Design review of an antibody Fv against a bacterial XRE family transcriptional regulator

The site on this bacterial XRE family transcriptional regulator posed a mixed chemical problem. Its helices and loops placed small nonpolar patches of alanine and leucine among acidic and basic side chains and exposed backbone. A binder had to cover those patches while finding partners for the polar groups it buried. All structures and binding effects described here came from computation, and none was measured.

Target sequence: MPSKPKPLQEIVAENVRRERTSLGISQEEFAARCGYHRTYIGAIERAERNITLSTLEALAAALKLDIKELLVRHD

Starting Fv: VH: QVQLQQWGAGLLKPSETLSLTCAVYGVSISGYWWYWIRQPPGKGLEWIGEINTLGMTNYNPSLKSRVTISVDTSKNQFSLKLSSVTAADTAVYYCARQLPRTRKNRGHALDIWGQGTMVTVSS VL: DIQMTQSPSSLSASVGDRVTITCRASQSIRYMLNWYQQKPGKAPKLLIYAASTLYSGVPSRFSGSGSGTDFTLTISSLQPEDFATYYCQQSYSLLFTFGQGTKLEIK

Predicted structure:
């Protein structure tokens, strides 16, 4: 089956979910760390939001992660 | 090249507020997490708390009611206040930087430390 | 809280000896364990992070292993500058905790 390159919005969503679950924290706990509502985190992880650079920065900070790692393609 | 220099009063009376400052050289304070850790004489290390320049903080629950960590981006500095001190707060206090996680550096490690400040609370 | 227990609390050894220090977590921390060296009057220095990754500039005689709850720091051939106190630290939870330390003394 041929695959198309994933849009960046999906790449970020997958990376956020992967890094959050690797730390063993819930969407609710992660949202609290970022200062966001849980439903917003859920929407981000489902690739339903085109986030701002400020949001990307907050997500990386809450994950204690170099921000570039949220943009890395793994497909 | 990254260095942390710390200062503050080293002798306090009970009930006073401990106040320490850590200056960051060689790198911008933005983009990193910054830590305070303490070590009572002859004892192990205890995490106090952390801060970044986005206003995120986390504190050790045992100290949370008495701790404030602040950042001053314009001075490239961050600080610790610990209120209502007692003799149990006597320790060497360290500031430190967290190494951000990357593909090559997967741990949350404290790679750069300040020189330490001995704080004694008189009895 | 995740409790970190080091063993032994202190150890005497000679230059050239192989030394093993252990660290046990009260619950799984996966690979999220760091090792630090501290000499008297000095700040701790990072040796190993992520259980087994050697920090830049640290001699190759230091190695780390383990995952889950049981971790080991090994010094393959002690040098005079290795006499210090060693701490493990977990970074799995938001609340960082340290082991109580292992003091390595000259025999």
């Amino acid at each position: 089956m041929p695959s198309k390159p994933k849009p960046l919005q999906e790449i970020v969503a997958e990376n956020v979910r992967r890094e959050r679950t690797s730390l063993g924290i819930s969407q609710e706990e992660f949202a609290a760390r970022c200062g966001y509502h849980r439903t917003y985190i859920g929407a981000i992880e489902r690739a339903e939001r085109n986030i701002t650079l400020s949001t990307l920065e907050a997500l990386a900070a809450a994950l204690k992660l170099d921000i570039k790692e949220l943009l890395v393609r793994h497909d | 090249q990254v260095q942390l220099q710390q200062w503050g009063a080293g002798l306090l009376k009970p009930s006073e507020t401990l106040s320490l400052t850590c200056a960051v050289y060689g790198v911008s304070i933005s983009g990193y997490w910054w830590y305070w850790i303490r070590q009572p004489p002859g004892k192990g290390l205890e995490w106090i708390g952390e801060i970044n320049t986005l206003g995120m903080t986390n504190y050790n629950p045992s100290l949370k009611s008495r701790v404030t960590i602040s950042v001053d981006t314009s001075k490239n500095q961050f600080s610790l206040k610990l209120s209502s001190v007692t003799a149990a707060d006597t320790a060497v206090y360290y500031c430190a930087r967290q190494l951000p996680r990357t593909r090559k550096n997967r741990g949350h490690a404290l790679d750069i430390w300040g020189q330490g400040t001995m704080v004694t609370v008189s009895s | 809280d995740i409790q970190m227990t080091q063993s032994p609390s202190s150890l005497s050894a000679s230059v050239g000896d192989r030394v093993t220090i252990t660290c046990r977590a009260s619950q799984s921390i996966r690979y999220m364990l760091n090792w630090y060296q501290q000499k008297p009057g000095k700040a701790p220095k990072l040796l190993i992070y992520a259980a087994s990754t050697l920090y830049s500039g640290v001699p190759s005689r230091f190695s780390g292993s383990g995952s889950g709850t049981d971790f080991t720091l090994t010094i393959s051939s002690l040098q005079p500058e290795d006499f210090a106190t060693y701490y493990c630290q977990q970074s799995y939870s938001l609340l960082f905790t340290f082991g109580q330390g292992t003091k390595l003394e000259i025999k």

Numbering is sequential along each chain. Binder residues are marked heavy or light, and unmarked residues belong to the target.

In the starting model, K64 formed a salt bridge with heavy E50 and a hydrogen bond with heavy Y35, and lay against heavy W33. Heavy R101 paired with E19 and bonded to the backbone of L63, K64 and D66. Heavy L54 and M56 covered the helix bearing target E57, A58 and A61, while the light chain met target S22, L23 and R33.

1. The first mutant combined heavy L54->F, light M32->L and light Y92->L. Heavy L54 had rested on E57 and light M32 on L23, while light Y92 grazed L23 and G24. It underperformed the start in silico. The phenylalanine spread onto A58 and A61, but light L32 lost steady contact, so uncovering L23 may have cost more than the ring gained.

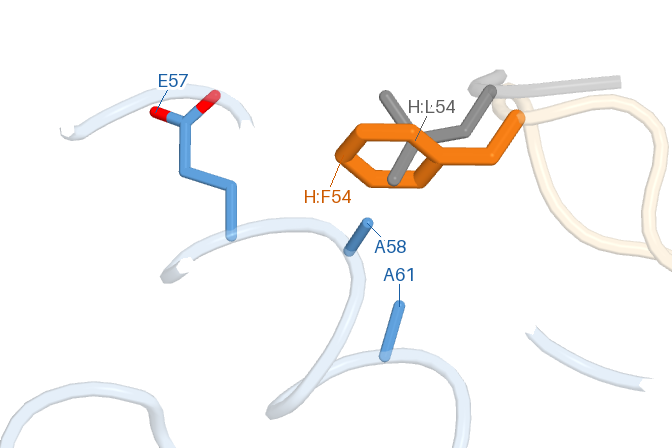
Heavy L54->F is shown beside target E57, A58 and A61, with the old side chain gray, the new one orange and target residues blue. Here and below, any dashes link polar atoms that lie close in one sampled model; the description keeps to bonds found in a majority of the models.

2. Heavy H108->N and light L94->T replaced residues lying against K64 and R33, respectively. The pair was predicted to boost binding and became the running best. Heavy N108 hydrogen-bonded to the K64 backbone, while light T94 only brushed R33. The new bond was a plausible source of the gain, although neither edit was tested alone.

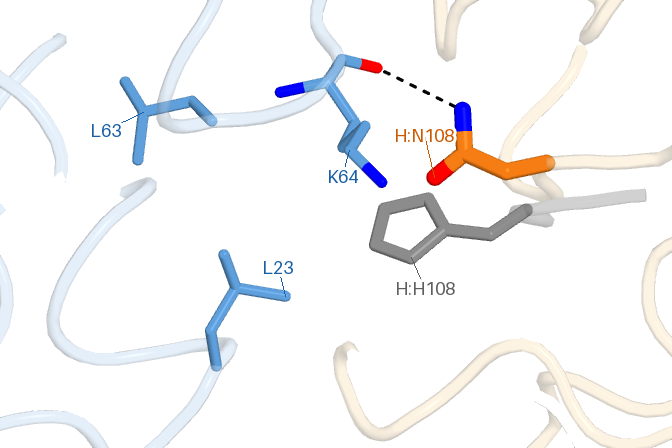
Heavy H108->N is shown with target L23, L63 and K64.

3. This mutant carried heavy E50->D, heavy N52->R, light Y92->W and light T94->P. Heavy E50 had paired with K64, and the others had skimmed A61, L23 and R33, respectively. It underperformed severely in silico and could not be placed reliably on the target. The shorter aspartate may have failed to reach K64, but the other edits could also have contributed.

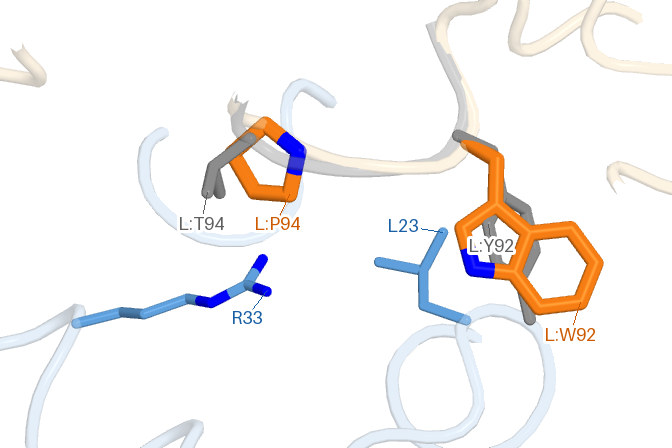
Light Y92->W and light T94->P are overlaid on the earlier pose near target L23 and R33.

4. Heavy E50->K, L54->Y, Q98->Y and T102->R came together. The glutamate had bridged to K64, the leucine covered E57 and A58, the glutamine grazed K64, and the threonine met D66 and E69. The edits were predicted to diminish binding greatly. No dependable complex emerged, but putting a lysine in place of the acid beside K64 probably turned attraction into repulsion.

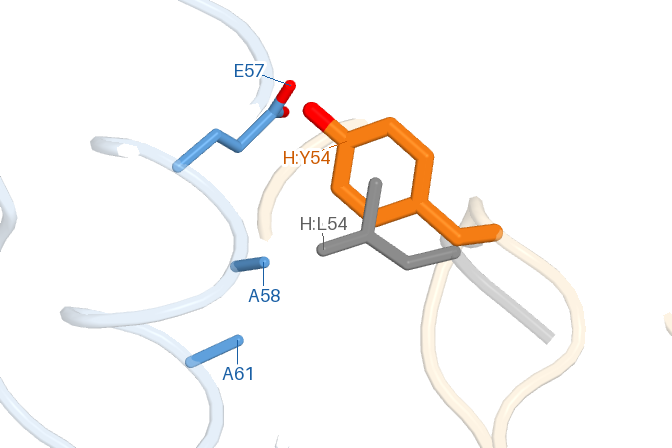
Heavy L54->Y is overlaid on the earlier pose beside target E57, A58 and A61.

5. Heavy M56->I altered a contact with C34, A58 and A61, heavy P100->K one with D66, and light M32->L one with L23. In silico, the mutant underperformed by a wide margin. The pose shifted, heavy I56 kept only A61, and heavy K100 found no steady partner, though light L32 still met L23. Heavy W33 and heavy Y35 lost their hydrogen bonds, suggesting that the fit around K64 had been disturbed.

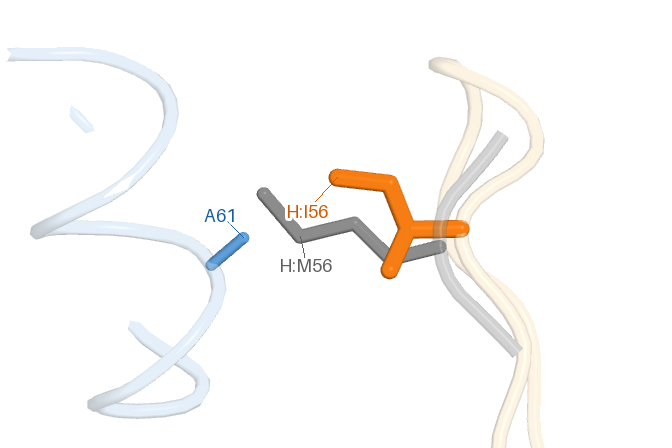
Heavy M56->I is shown at target A61, with the old binder laid onto the new pose.

6. Heavy R101->Q, T102->F and R103->L rewrote part of CDR-H3. Heavy R101 had held E19 and the backbone around K64, heavy T102 had touched D66 and E69, and the backbone of heavy R103 had bonded to E69. Predicted binding diminished sharply, leaving no trustworthy pose. Removing two positive charges from a loop facing acidic residues was a likely cause.

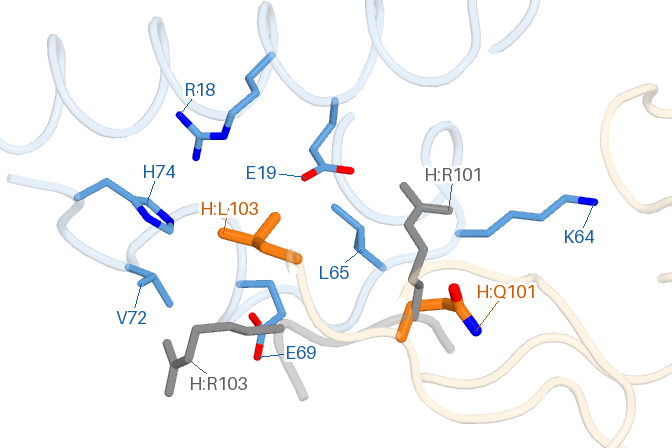
Heavy R101->Q and heavy R103->L are shown with target residues including E19, K64, E69 and H74.

7. Heavy G55->L changed a residue with no steady contact, and light Y92->R one that only brushed L23. Predicted binding was essentially unchanged, and mutant 2 remained the running best. The arginine bonded to the backbone of L23 and G24, while the leucine stayed off the target. Such bonds may only repay the cost of displacing water.

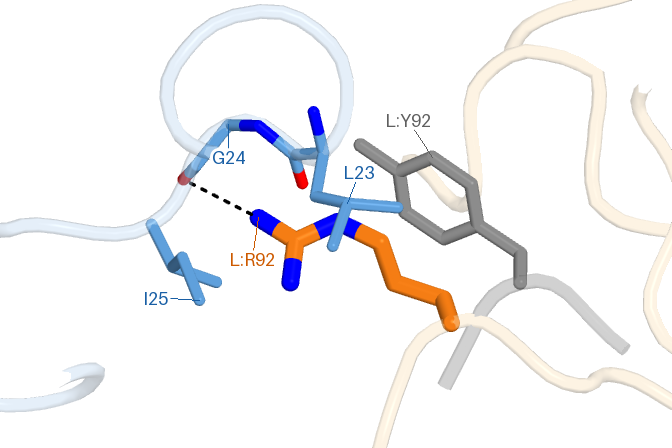
Light Y92->R is shown near target L23, G24 and I25.

8. Heavy W33->T, L54->Y and P100->E were joined by light Y92->M. The tryptophan had covered A61 and K64 and bonded to the A61 backbone. The leucine had met E57 and A58, the proline D66, and the tyrosine, faintly, L23. The mutant badly underperformed in silico, and its placement was uncertain. Losing the indole and putting an acid near D66 were both plausible liabilities.

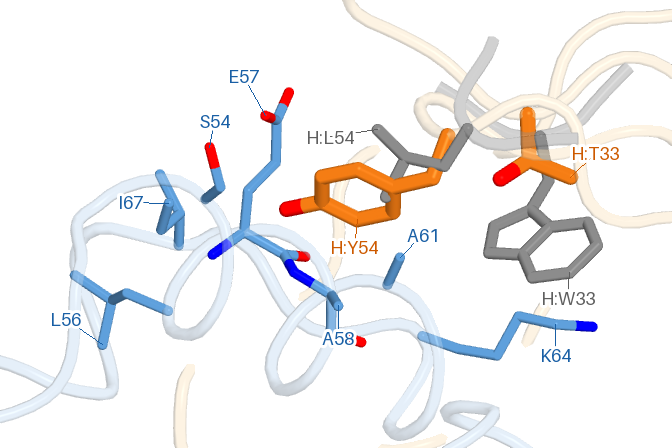
Heavy L54->Y and heavy W33->T are overlaid on the earlier pose near target E57, A58, A61 and K64.

9. Heavy Q98->A, T102->Y and R103->A affected, in turn, a marginal contact with K64, packing against D66 and E69, and a residue whose backbone bonded to E69. They were predicted to diminish binding. Heavy A98 lost contact and heavy Y102 kept only D66, while heavy A103 preserved the backbone bond. Thinner packing and less positive charge near E69 may have accounted for the loss.

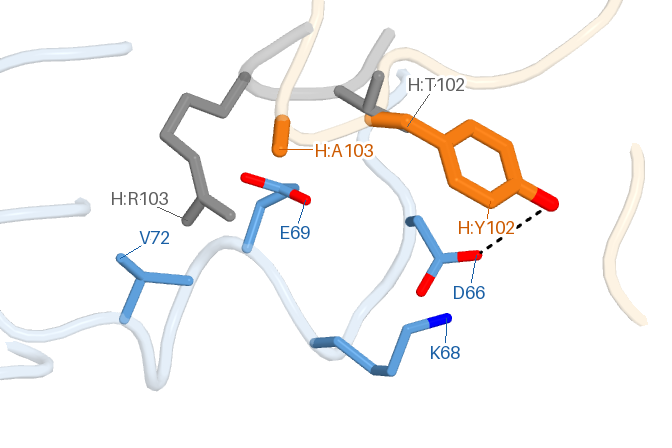
Heavy T102->Y and heavy R103->A are shown with target D66, K68, E69 and V72.

10. Heavy L54->Q replaced the leucine over E57 and A58, and light R30->G removed a side chain bonded to the S22 backbone. This mutant greatly underperformed in silico and yielded no reliable complex. The edits may have loosened separate parts of the interface at once.

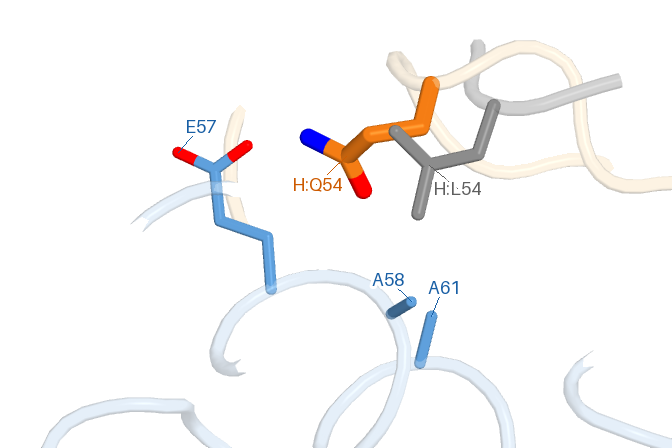
Heavy L54->Q is shown beside target E57, A58 and A61.

11. Heavy L54->Y, T102->N and R103->H accompanied light Y92->T. The leucine had covered E57 and A58, the threonine had met D66 and E69, the arginine's backbone had bonded to E69, and the tyrosine had grazed L23. Binding was predicted to diminish steeply. Heavy Y54 gained a hydrogen bond to E57 and heavy H103 one to E69, but heavy N108 lost its bond to K64 and light M32 left L23. These exchanges did not readily explain so large a drop.

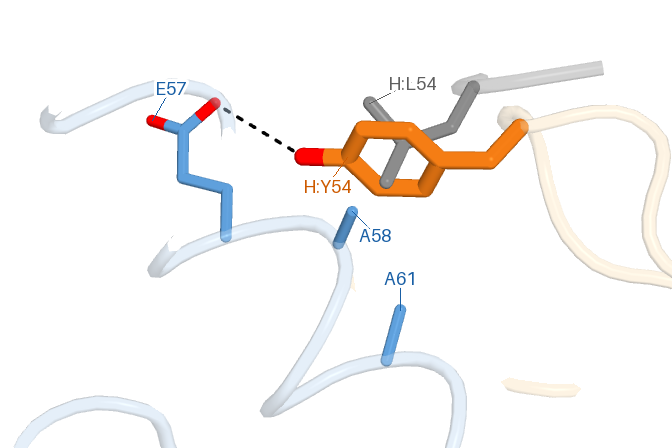
Heavy L54->Y is shown with target E57, A58 and A61.

12. Heavy G55->L and light Y92->R returned alongside heavy L99->P and light F96->Y. Apart from light Y92 skimming L23, none of the old residues had made steady contact. The mutant outperformed the running best in silico and replaced it. Light Y96 hydrogen-bonded to K64, light R92 bonded to the L23 backbone, and heavy P100 reached L65. Since the returning pair had been neutral in mutant 7, the gain probably involved the new hydroxyl, a proline-stiffened CDR-H3, or both.

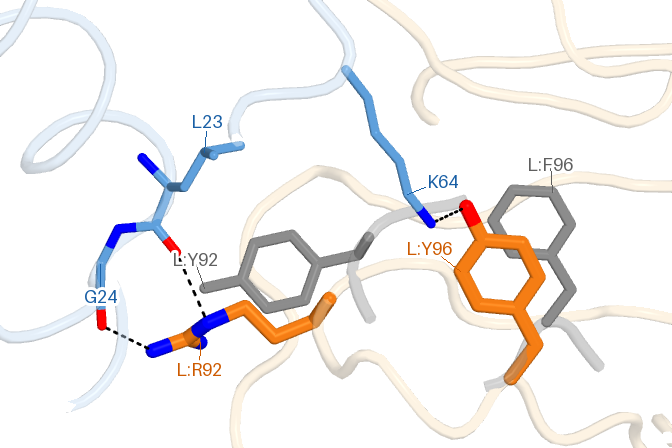
Light Y92->R and light F96->Y are shown with target L23, G24 and K64.

13. Heavy M56->F, P100->K and R106->K were tested together. The methionine had lain on A58 and A61, the proline on L65 and D66, and the arginine had paired with E19. In silico, the result underperformed heavily. The phenylalanine added E57, but heavy K100 lost L65 and heavy K106 lost the salt bridge. Bonds from heavy W33 to A61 and heavy R101 to K64 also disappeared, suggesting a poorer fit along the target backbone.

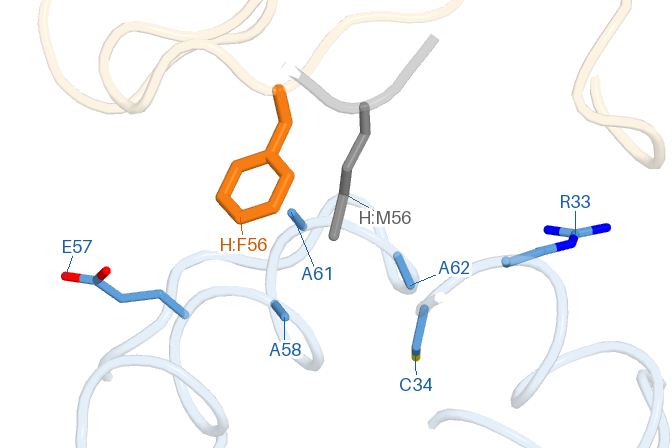
Heavy M56->F is shown among target residues including E57, A58, A61 and A62.

14. Heavy Y35->V removed a hydroxyl bonded to K64, and light Y31->I changed a residue without steady contact. The mutant roughly matched the running best in silico and was not kept. Neither new residue engaged the target, though heavy N108 settled against K64. The lysine's remaining partners may have made heavy Y35 dispensable.

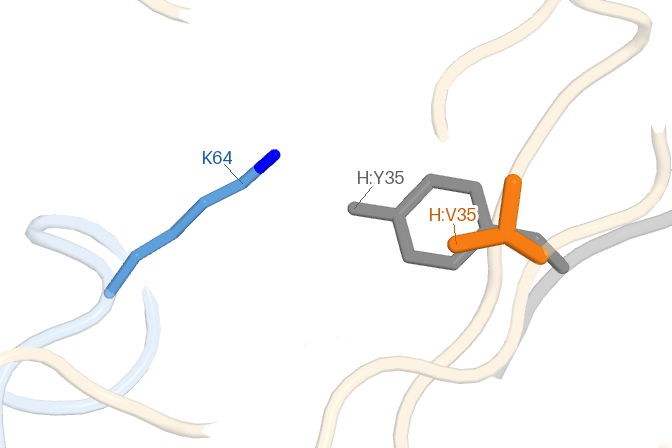
Heavy Y35->V is shown beside target K64.

15. Heavy N58->G, light M32->F and light S93->R made up this mutant. Of the old residues, only the methionine had held a steady contact, with L23. The edits were predicted to boost binding and were carried forward. Light F32 stayed on L23, while light R93 formed a salt bridge with E29 and bonded to the G24 backbone. Light R30 and light R92 rearranged their hydrogen bonds, and heavy N108 lost its bond to K64. The new charge pair was a likely contributor, though it was not isolated.

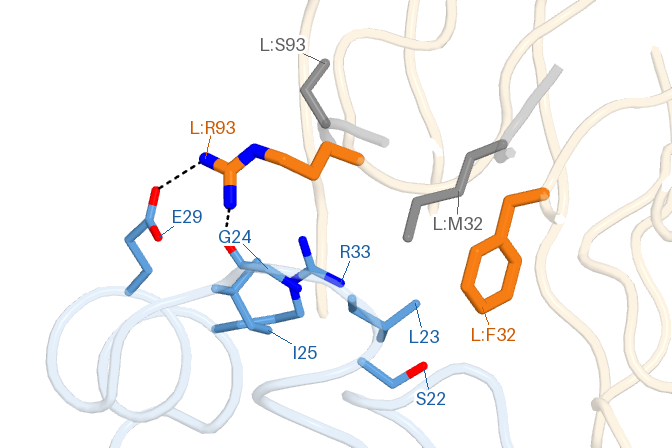
Light S93->R and light M32->F are shown with target residues including L23, G24 and E29.

16. Heavy L54->I, P100->L and R103->K came next. The leucine had touched E57 and the proline L65 and D66, while the arginine by now had a salt bridge to E69 and a hydrogen bond to H74. The mutant underperformed the running best in silico. Both new aliphatic residues touched more of the target, but heavy K103 kept only its backbone bond to E69. Broader packing apparently could not make up for losing the guanidinium group or the proline's rigidity.

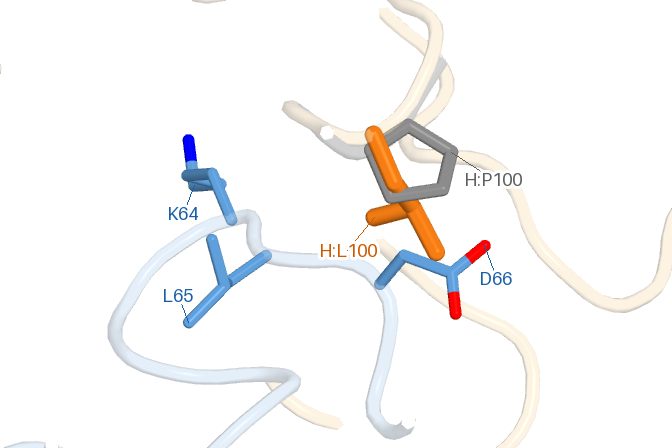
Heavy P100->L is shown with target K64, L65 and D66.

17. Heavy P100->W replaced the proline on L65 and D66, and light R92->Y an arginine that lay on L23 and bonded to the T21 and S22 backbone. The pair was predicted to diminish binding greatly. The tryptophan extended to A61 and K64, while the tyrosine kept S22 and L23 but lost T21. The contacts alone did not explain the size of the loss, and strain in CDR-H3 was one possibility.

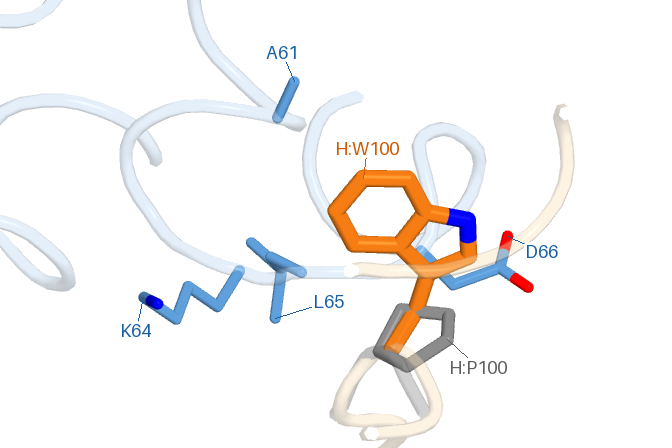
Heavy P100->W is shown with target A61, K64, L65 and D66.

Mutant 15 was the best design overall. It far outperformed the start in silico, and its interface was modelled with confidence. It carried heavy G55->L, N58->G, L99->P and H108->N, with light M32->F, Y92->R, S93->R, L94->T and F96->Y.

Final Fv: VH: QVQLQQWGAGLLKPSETLSLTCAVYGVSISGYWWYWIRQPPGKGLEWIGEINTLLMTGYNPSLKSRVTISVDTSKNQFSLKLSSVTAADTAVYYCARQPPRTRKNRGNALDIWGQGTMVTVSS VL: DIQMTQSPSSLSASVGDRVTITCRASQSIRYFLNWYQQKPGKAPKLLIYAASTLYSGVPSRFSGSGSGTDFTLTISSLQPEDFATYYCQQSRRTLYTFGQGTKLEIK

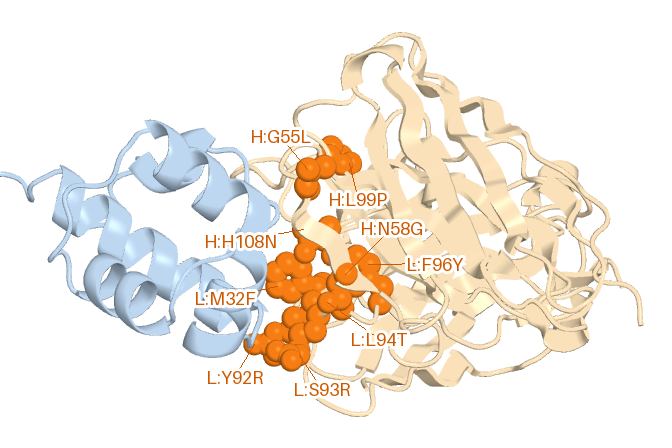
The whole final complex is shown with the target pale blue, the binder pale orange and side chains that differ from the start as orange spheres.

The predictions favored a binder that enclosed K64 with an acid at heavy 50, a tryptophan at heavy 33 and a hydroxyl at light 96. In that setting, heavy Y35 appeared optional. They favored arginines facing the target's acids, with heavy 101 at E19, heavy 103 at E69 and light 93 at E29. Further arginines at light 30 and light 92 supplied hydrogen bonds around S22. Nonpolar cover came from leucine at heavy 54, methionine at heavy 56 and phenylalanine at light 32, while compact proline and threonine at heavy 100 and heavy 102 sat against D66.

Every mutant that replaced heavy E50, L54, M56, P100, T102 or R103 underperformed in silico, as did those that lost heavy W33, heavy R101 or light R30, although accompanying edits left individual blame uncertain. The predictions argued against shortening or reversing the acid beside K64, stripping arginines from CDR-H3, and adding bulk at heavy 54, 56 or 100 merely to touch more of the target.